The target was a bacterial anti-sigma factor antagonist with the sequence: MNITSTLCNELAVVALEGDVDLRCSPALRKELLERTFERRDIVVDLSGVGYIDSSGIAGLVEAYQGARDNGTRFLLAAPSEPVLRVLRLARLDRVFTIVDSVEPLAAASPGEPLS

The starting design was a 65-residue minibinder with the sequence: SEAERELREDIMHTARSLINFYGELIASDEAGEEEKRELARSLIASLTQLGIQIIKVRREIRAAQ

Computed backbone of the complex, before any changes:
């Protein structure tokens, strides 16, 4: 799995490519934790992810909780159908803000519902 | 081994994070009784999947030694 982190304005875009499992979950957790220490809004781009397991889910949950504690945003973008199915079974689809793509996130207005 | 120790630490951290997260949702005043049962089932399923992954990854580590 590859992790690419970029800044779009004040938004940290964390792009994942490959499968998310126990082999790579420590790296994902450290990357997201650094973004929460920086108190940045975070979007995780899931467009390159074909599979995610409980360890990947835990990493996302930790980042969500860190962002909530900071008062910053945490969003997931472009999950594949298999990944979206895992999120629904874990009942995270009602917890995470999930969007179709990363592009509009930098332009999100105060009037749009994000929660 | 060092790889097995790191795996154990990651597993414990993962399990703690899942339990804490679902525990917060279950304890919420916003969750109804059926919703709490569904959340508990999701937590159990997540921990079960983690247990299966532990066995798989341990075998891979030992095969590489």
């Amino acid at each position: 799995m590859n992790i690419t982190s970029t800044l779009c304005n004040e938004l940290a875009v964390v792009a994942l490519e490959g499968d998310v499992d126990l082999r790579c979950s420590p790296a994902l957790r450290k990357e997201l934790l650094e973004r929460t220490f920086e108190r940045r809004d975070i979007v995780v781009d899931l467009s390159g992810v074909g599979y995610i397991d409980s360890s990947g889910i835990a990493g996302l949950v930790e980042a969500y909780q860190g962002a909530r504690d900071n008062g910053t945003r945490f969003l997931l973008a472009a999950p594949s159908e298999p990944v979206l199915r895992v999120l629904r079974l874990a009942r995270l689809d009602r917890v995470f803000t999930i969007v179709d793509s990363v592009e509009p996130l930098a332009a999100a207005s105060p009037g749009e519902p994000l929660s | 081994s060092e790889a097995e120790r790191e795996l154990r630490e990651d597993i414990m951290h993962t399990a703690r994070s899942l339990i804490n997260f679902y525990g917060e949702l279950i304890a919420s005043d916003e969750a109804g009784e059926e919703e709490k049962r569904e959340l508990a089932r999701s937590l159990i399923a997540s921990l079960t999947q983690l247990g299966i992954q532990i066995i798989k990854v341990r075998r891979e580590i030992r095969a590489a030694q």

The site was largely helical. Target residues I57, A58 and V61, together with A90, L92 and V95, offered a nonpolar surface, accompanied by the polar S25, D53, S54, S55 and E62 and by several arginines. The binder met this site with two helices. Its first helix laid F21 against target V61, Y64, Q65, L92 and V95, while its second ran from target R91, past S54, to L22. All structures and binding outcomes described here were computational estimates, and none was measured. Each trial modified the baseline, meaning the best design up to that point.

In the first trial, the substitution T14N, within the binder's first helix, was predicted to favor binding strongly. Threonine had rested against target S55 and A58. Asparagine kept those contacts and added a hydrogen bond to target S25, so its longer, polar side chain probably reached a partner that threonine could not. Elsewhere, binder L18 met target I57 and binder Q53 formed a hydrogen bond to target D53. The variant became the baseline.

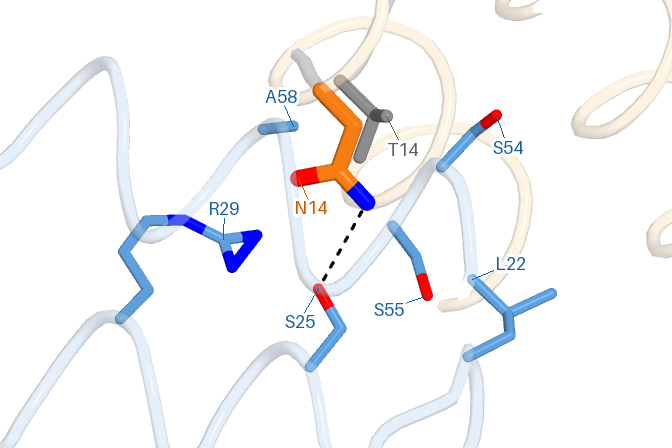
The T14N substitution, with the old side chain in gray, the new one in orange, and target residues including S25, S55 and A58 in blue. These views use one predicted model apiece and draw its polar contacts as dashes; the text follows the consensus of the predictions, so the two can differ.

The N14L variant showed much poorer predicted binding. It could not be placed reliably on the target, so there were no new contacts to examine. Leucine is close to asparagine in size but has no side-chain donor or acceptor, which suggested that the polar amide near target S25 mattered more than bulk. N14 was retained.

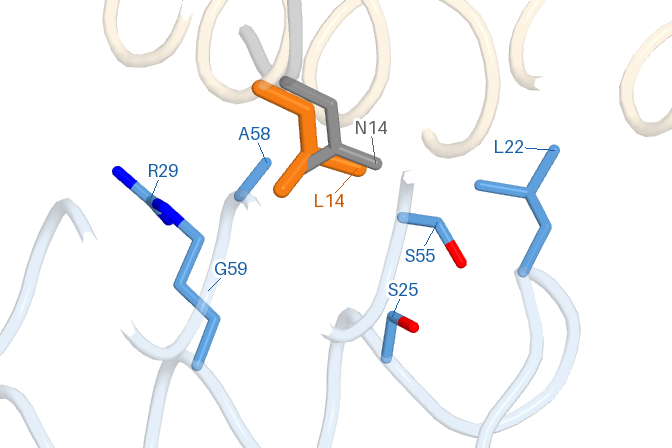
Binder substitution N14L among target S25, R29, S55 and A58.

In essence, V57Y moved predicted binding in neither direction. Valine, toward the end of the second helix, lay against target L22. Tyrosine kept that contact and extended to target R23, while binder Q53 lost its contact with L22. The larger ring apparently offered no net advantage, and the baseline kept valine.

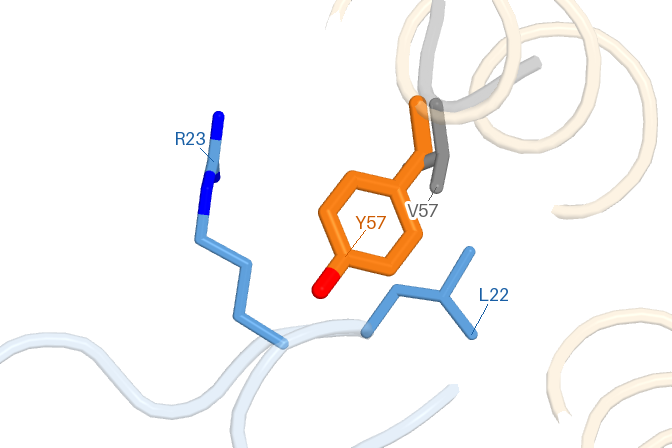
Binder substitution V57Y beside target L22 and R23.

Made together, L18F in the first helix and L50K in the second were predicted to disfavor binding strongly. In the baseline, L18 touched target I57 and A58, and L50 touched target S54 and S55. The variant gave no dependable bound structure. Phenylalanine may have crowded a space suited to leucine, or lysine may have brought an unpaired charge into the interface, but the trial could not separate these effects. Both leucines stayed.

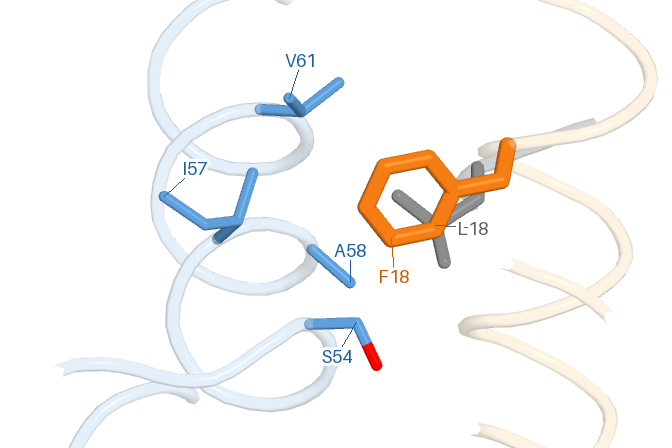
Binder substitution L18F with target S54, I57, A58 and V61.

The K56Q variant showed essentially unchanged binding in the prediction. This second-helix lysine had no persistent contact with the target, and glutamine only grazed target R23. A backbone hydrogen bond appeared between binder D10 and target R29, without evident benefit. The substitution was not carried forward.

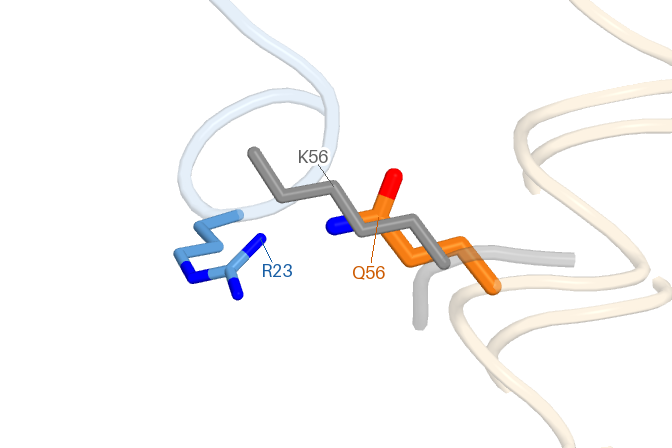
Binder substitution K56Q near target R23.

On balance, I11L left computed binding where it was. Isoleucine in the first helix had leaned on target L22, whereas leucine found no lasting partner. Binder Q53 also let go of target L22 and D53, while binder V57 gained contact with target R23. The lost contacts therefore seemed either minor or easily offset. The baseline kept I11.

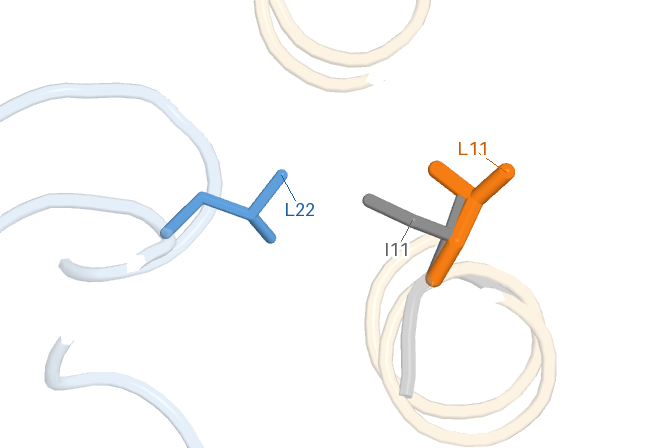
Binder substitution I11L near target L22.

K56N, within the second helix, had a neutral predicted influence on binding. Neither lysine nor asparagine engaged the target steadily. Taken with K56Q, the result suggested that this position lay outside the working interface and that its positive charge was dispensable. The baseline was unchanged.

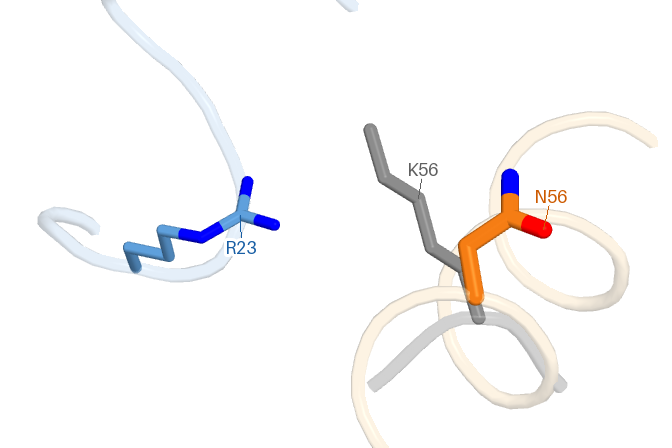
Binder substitution K56N with target R23.

The Y22M variant showed far weaker predicted binding and had no reliable placement on the target. From the first helix, tyrosine had rested on target A90 and formed a hydrogen bond to its backbone. Methionine preserves hydrophobic character but lacks both the rigid ring and the hydroxyl group. Either loss could have been responsible, and Y22 was retained.

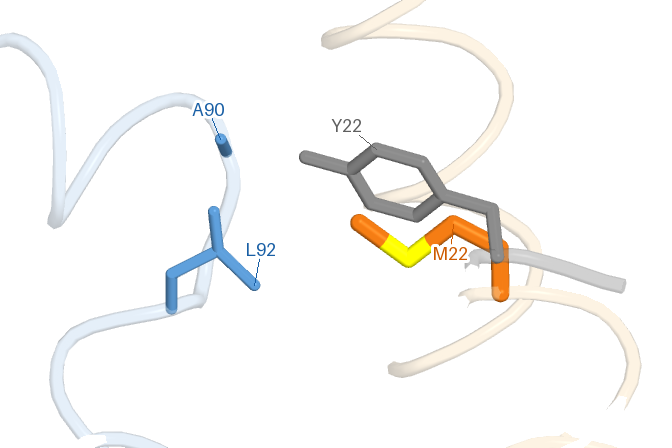
Binder substitution Y22M beside target A90 and L92.

Overall, Q53R pushed predicted binding downward. Glutamine in the second helix had touched target L22 and D53 and formed a hydrogen bond to the latter. Although arginine might have been expected to pair with that aspartate, its modelled position was close to target R23. Repulsion between like charges, perhaps compounded by the lost contacts, was the likely cost. Q53 stayed.

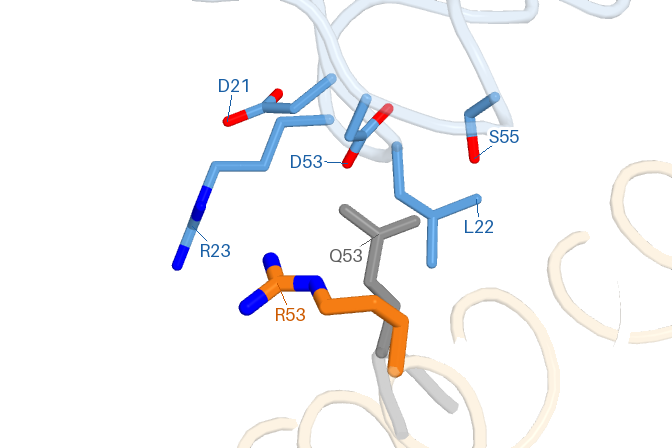
Binder substitution Q53R among target D21, L22, R23 and D53.

S42Q, within the binding face of the second helix, was predicted to disfavor binding. Both side chains formed a hydrogen bond to the backbone of target L89, but only serine also fitted against target A90. Binder E35 gained a salt bridge to target R91, while binder Q53 lost its hold on target D53. The longer glutamine may have disturbed the seating of the helix, and serine was kept.

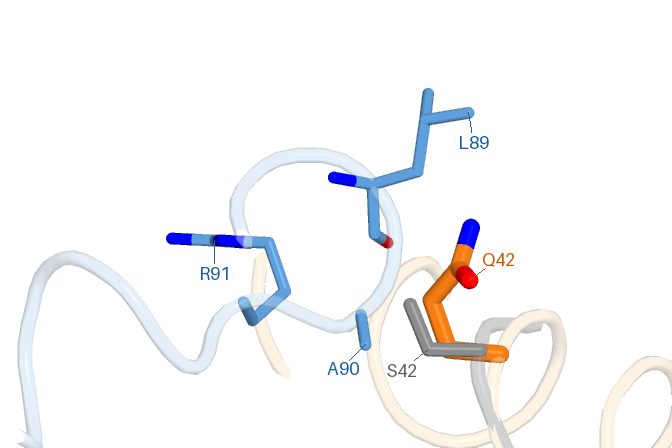
Binder substitution S42Q beside target L89, A90 and R91.

The S46L variant showed better predicted binding. Serine in the second helix had contributed only a backbone hydrogen bond to target S54. Leucine preserved that bond and added side-chain packing against target S54 and I57. Covering the nonpolar I57 probably accounted for the gain, which came despite the loss of a hydrogen bond between binder S17 and target E62. S46L joined T14N in the baseline.

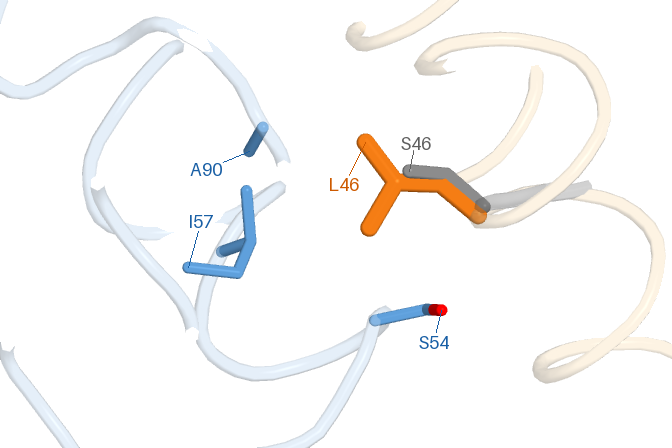
Binder substitution S46L with target S54, I57 and A90.

Taken together, S17I and I54A pushed predicted binding sharply upward. Serine in the first helix had only brushed target A58, V61, E62 and Q65, whereas isoleucine settled against A58, V61 and E62. Binder position 54, in the second helix, scarcely reached target L22 before or after. Binder V57 also gained contact with target R23, and binder L18 lost contact with target I57. Better filling at position 17 was the more plausible explanation, but neither substitution was tested alone. Both entered the baseline.

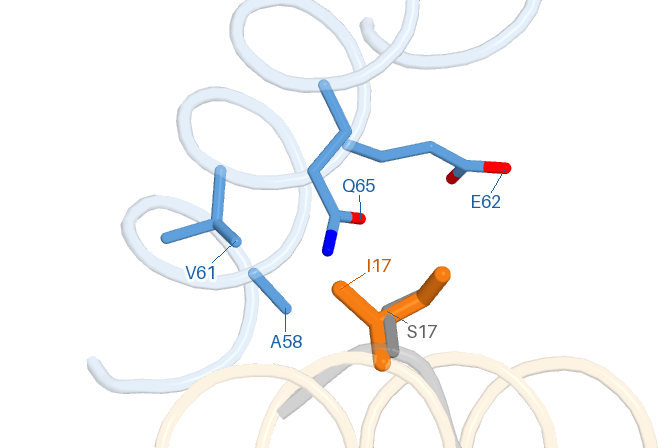
Binder substitution S17I with target A58, V61, E62 and Q65.

The pair L46I and K56Q, both within the second helix, had a neutral influence on computed binding. Isoleucine kept the backbone hydrogen bond and packing with target S54 but did not reach target I57, and glutamine again only skimmed target R23. Binder L25 gained contact with target V95 as binder I17 lost contact with target A58. Touching I57 from position 46 thus appeared less important than having a sizable nonpolar side chain there. Neither substitution was adopted.

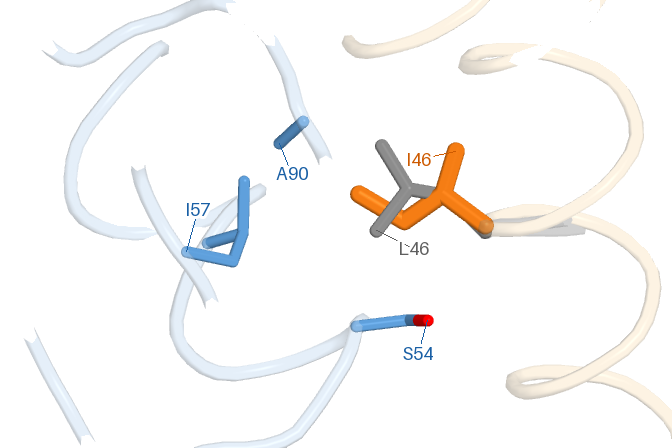
Binder substitution L46I with target S54, I57 and A90.

The L7F variant showed about the same predicted binding as the baseline. Early in the first helix, leucine and phenylalanine each lay against target L22. The aromatic ring found no additional partner, which probably explained why the two served equally well. L7 remained.

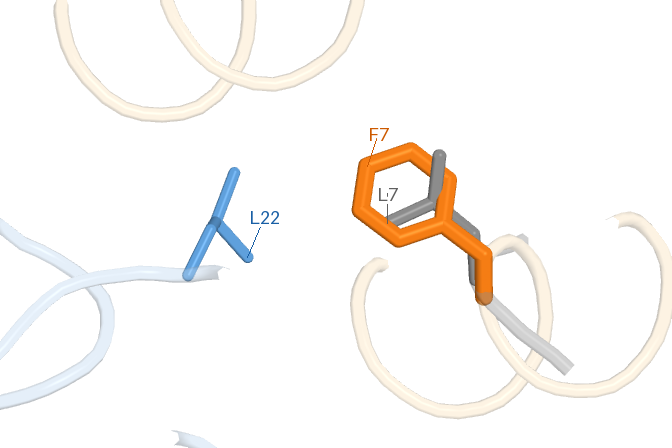
Binder substitution L7F beside target L22.

In effect, E38D left predicted binding level. Glutamate in the second helix had lain alongside target R91 and formed a salt bridge with it, and aspartate did the same. The long, flexible arginine could presumably accommodate an acid shorter by one methylene group. The baseline kept E38.

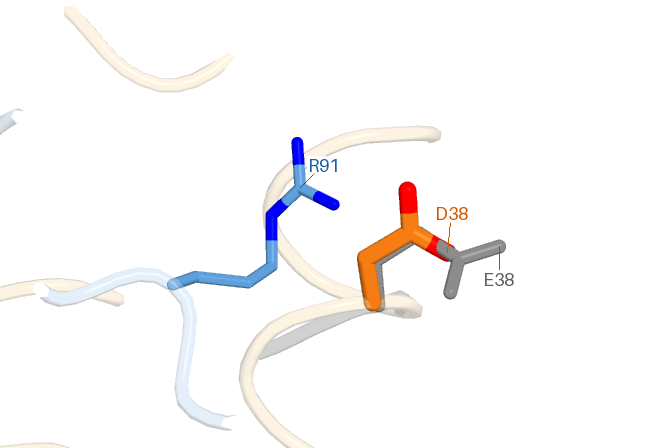
Binder substitution E38D beside target R91.

R8V and D10E, combined within the first helix, were predicted neither to favor nor to disfavor binding. Position 8 had no stable target contact with either side chain. At position 10, glutamate reproduced aspartate's hydrogen bond to target S25, contact with P26 and salt bridge to R29, and added packing against S25. Binder N14 gained a hydrogen bond to target S55, while binder L50 lost contact with that residue. Conserving the acid apparently conserved its role, and neither substitution was kept.

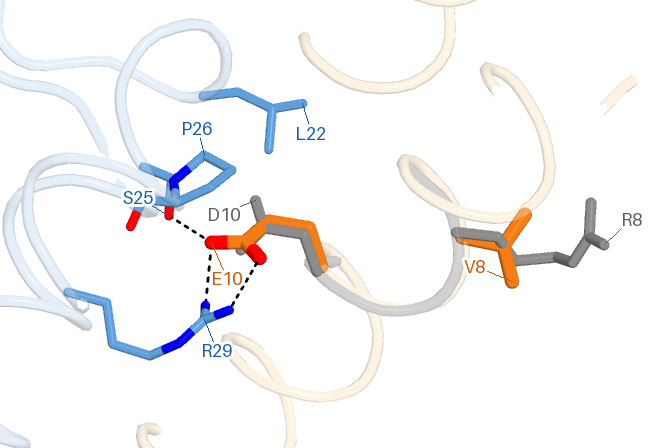
Binder substitutions D10E and R8V with target L22, S25, P26 and R29.

The L46S variant showed poorer predicted binding. Restoring serine left the backbone hydrogen bond to target S54 intact but removed the packing against target S54 and I57. Binder F21 also lost contact with target Q65, and binder Y22 shifted its packing from target L92 to A90. The reversal supported the inference that nonpolar bulk at position 46 was useful even with I17 and A54 present. L46 was retained.

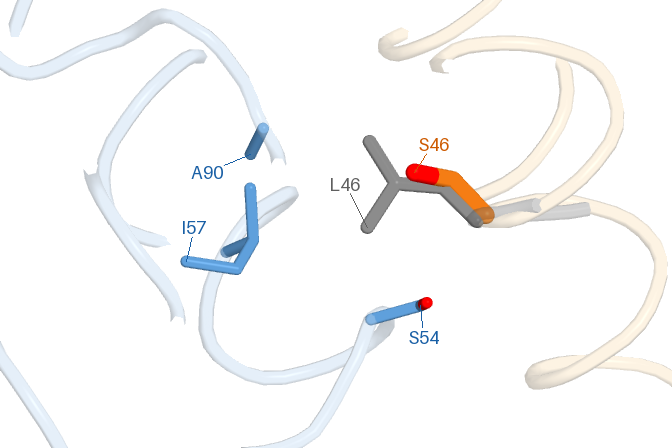
Binder substitution L46S with target S54, I57 and A90.

The best design overall carried T14N, S17I, S46L and I54A. Its interface was modelled with confidence, and it was predicted to bind far better than the starting design. Its sequence was: SEAERELREDIMHNARILINFYGELIASDEAGEEEKRELARSLIALLTQLGIQAIKVRREIRAAQ

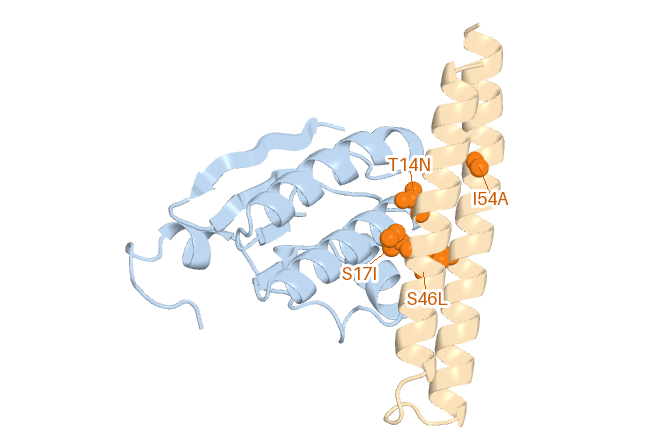
The whole final complex, with the target in pale blue, the binder in pale orange, and the side chains that differ from the start as orange spheres.

For this target, the predictions favored a binder that combined nonpolar packing with well-placed polar groups. In the best design, binder I17, L18 and F21 covered the target surface from A58 and V61 to L92 and V95, although I17 was introduced only alongside A54, and F21 was never varied. Binder position 46 favored leucine over serine against target S54 and I57, and appeared to tolerate isoleucine. The preferred hydrogen-bonding residues were asparagine at 14 for target S25 and R29, tyrosine at 22 for the backbone of target A90, and a small serine at 42 for the backbone of target L89. Acidic residues at binder positions 10, 24, 38 and 60 paired with target R29, R68, R91 and R23, respectively, and either acid appeared to serve at 10 and 38.

The predictions argued against leucine at binder position 14, methionine at 22, the longer glutamine at 42, arginine at 53 near target R23, and the combination of phenylalanine at 18 with lysine at 50. The substitutions tried at binder positions 7, 8, 11, 56 and 57 made little predicted difference, suggesting that the target allowed more freedom at that end of the helices.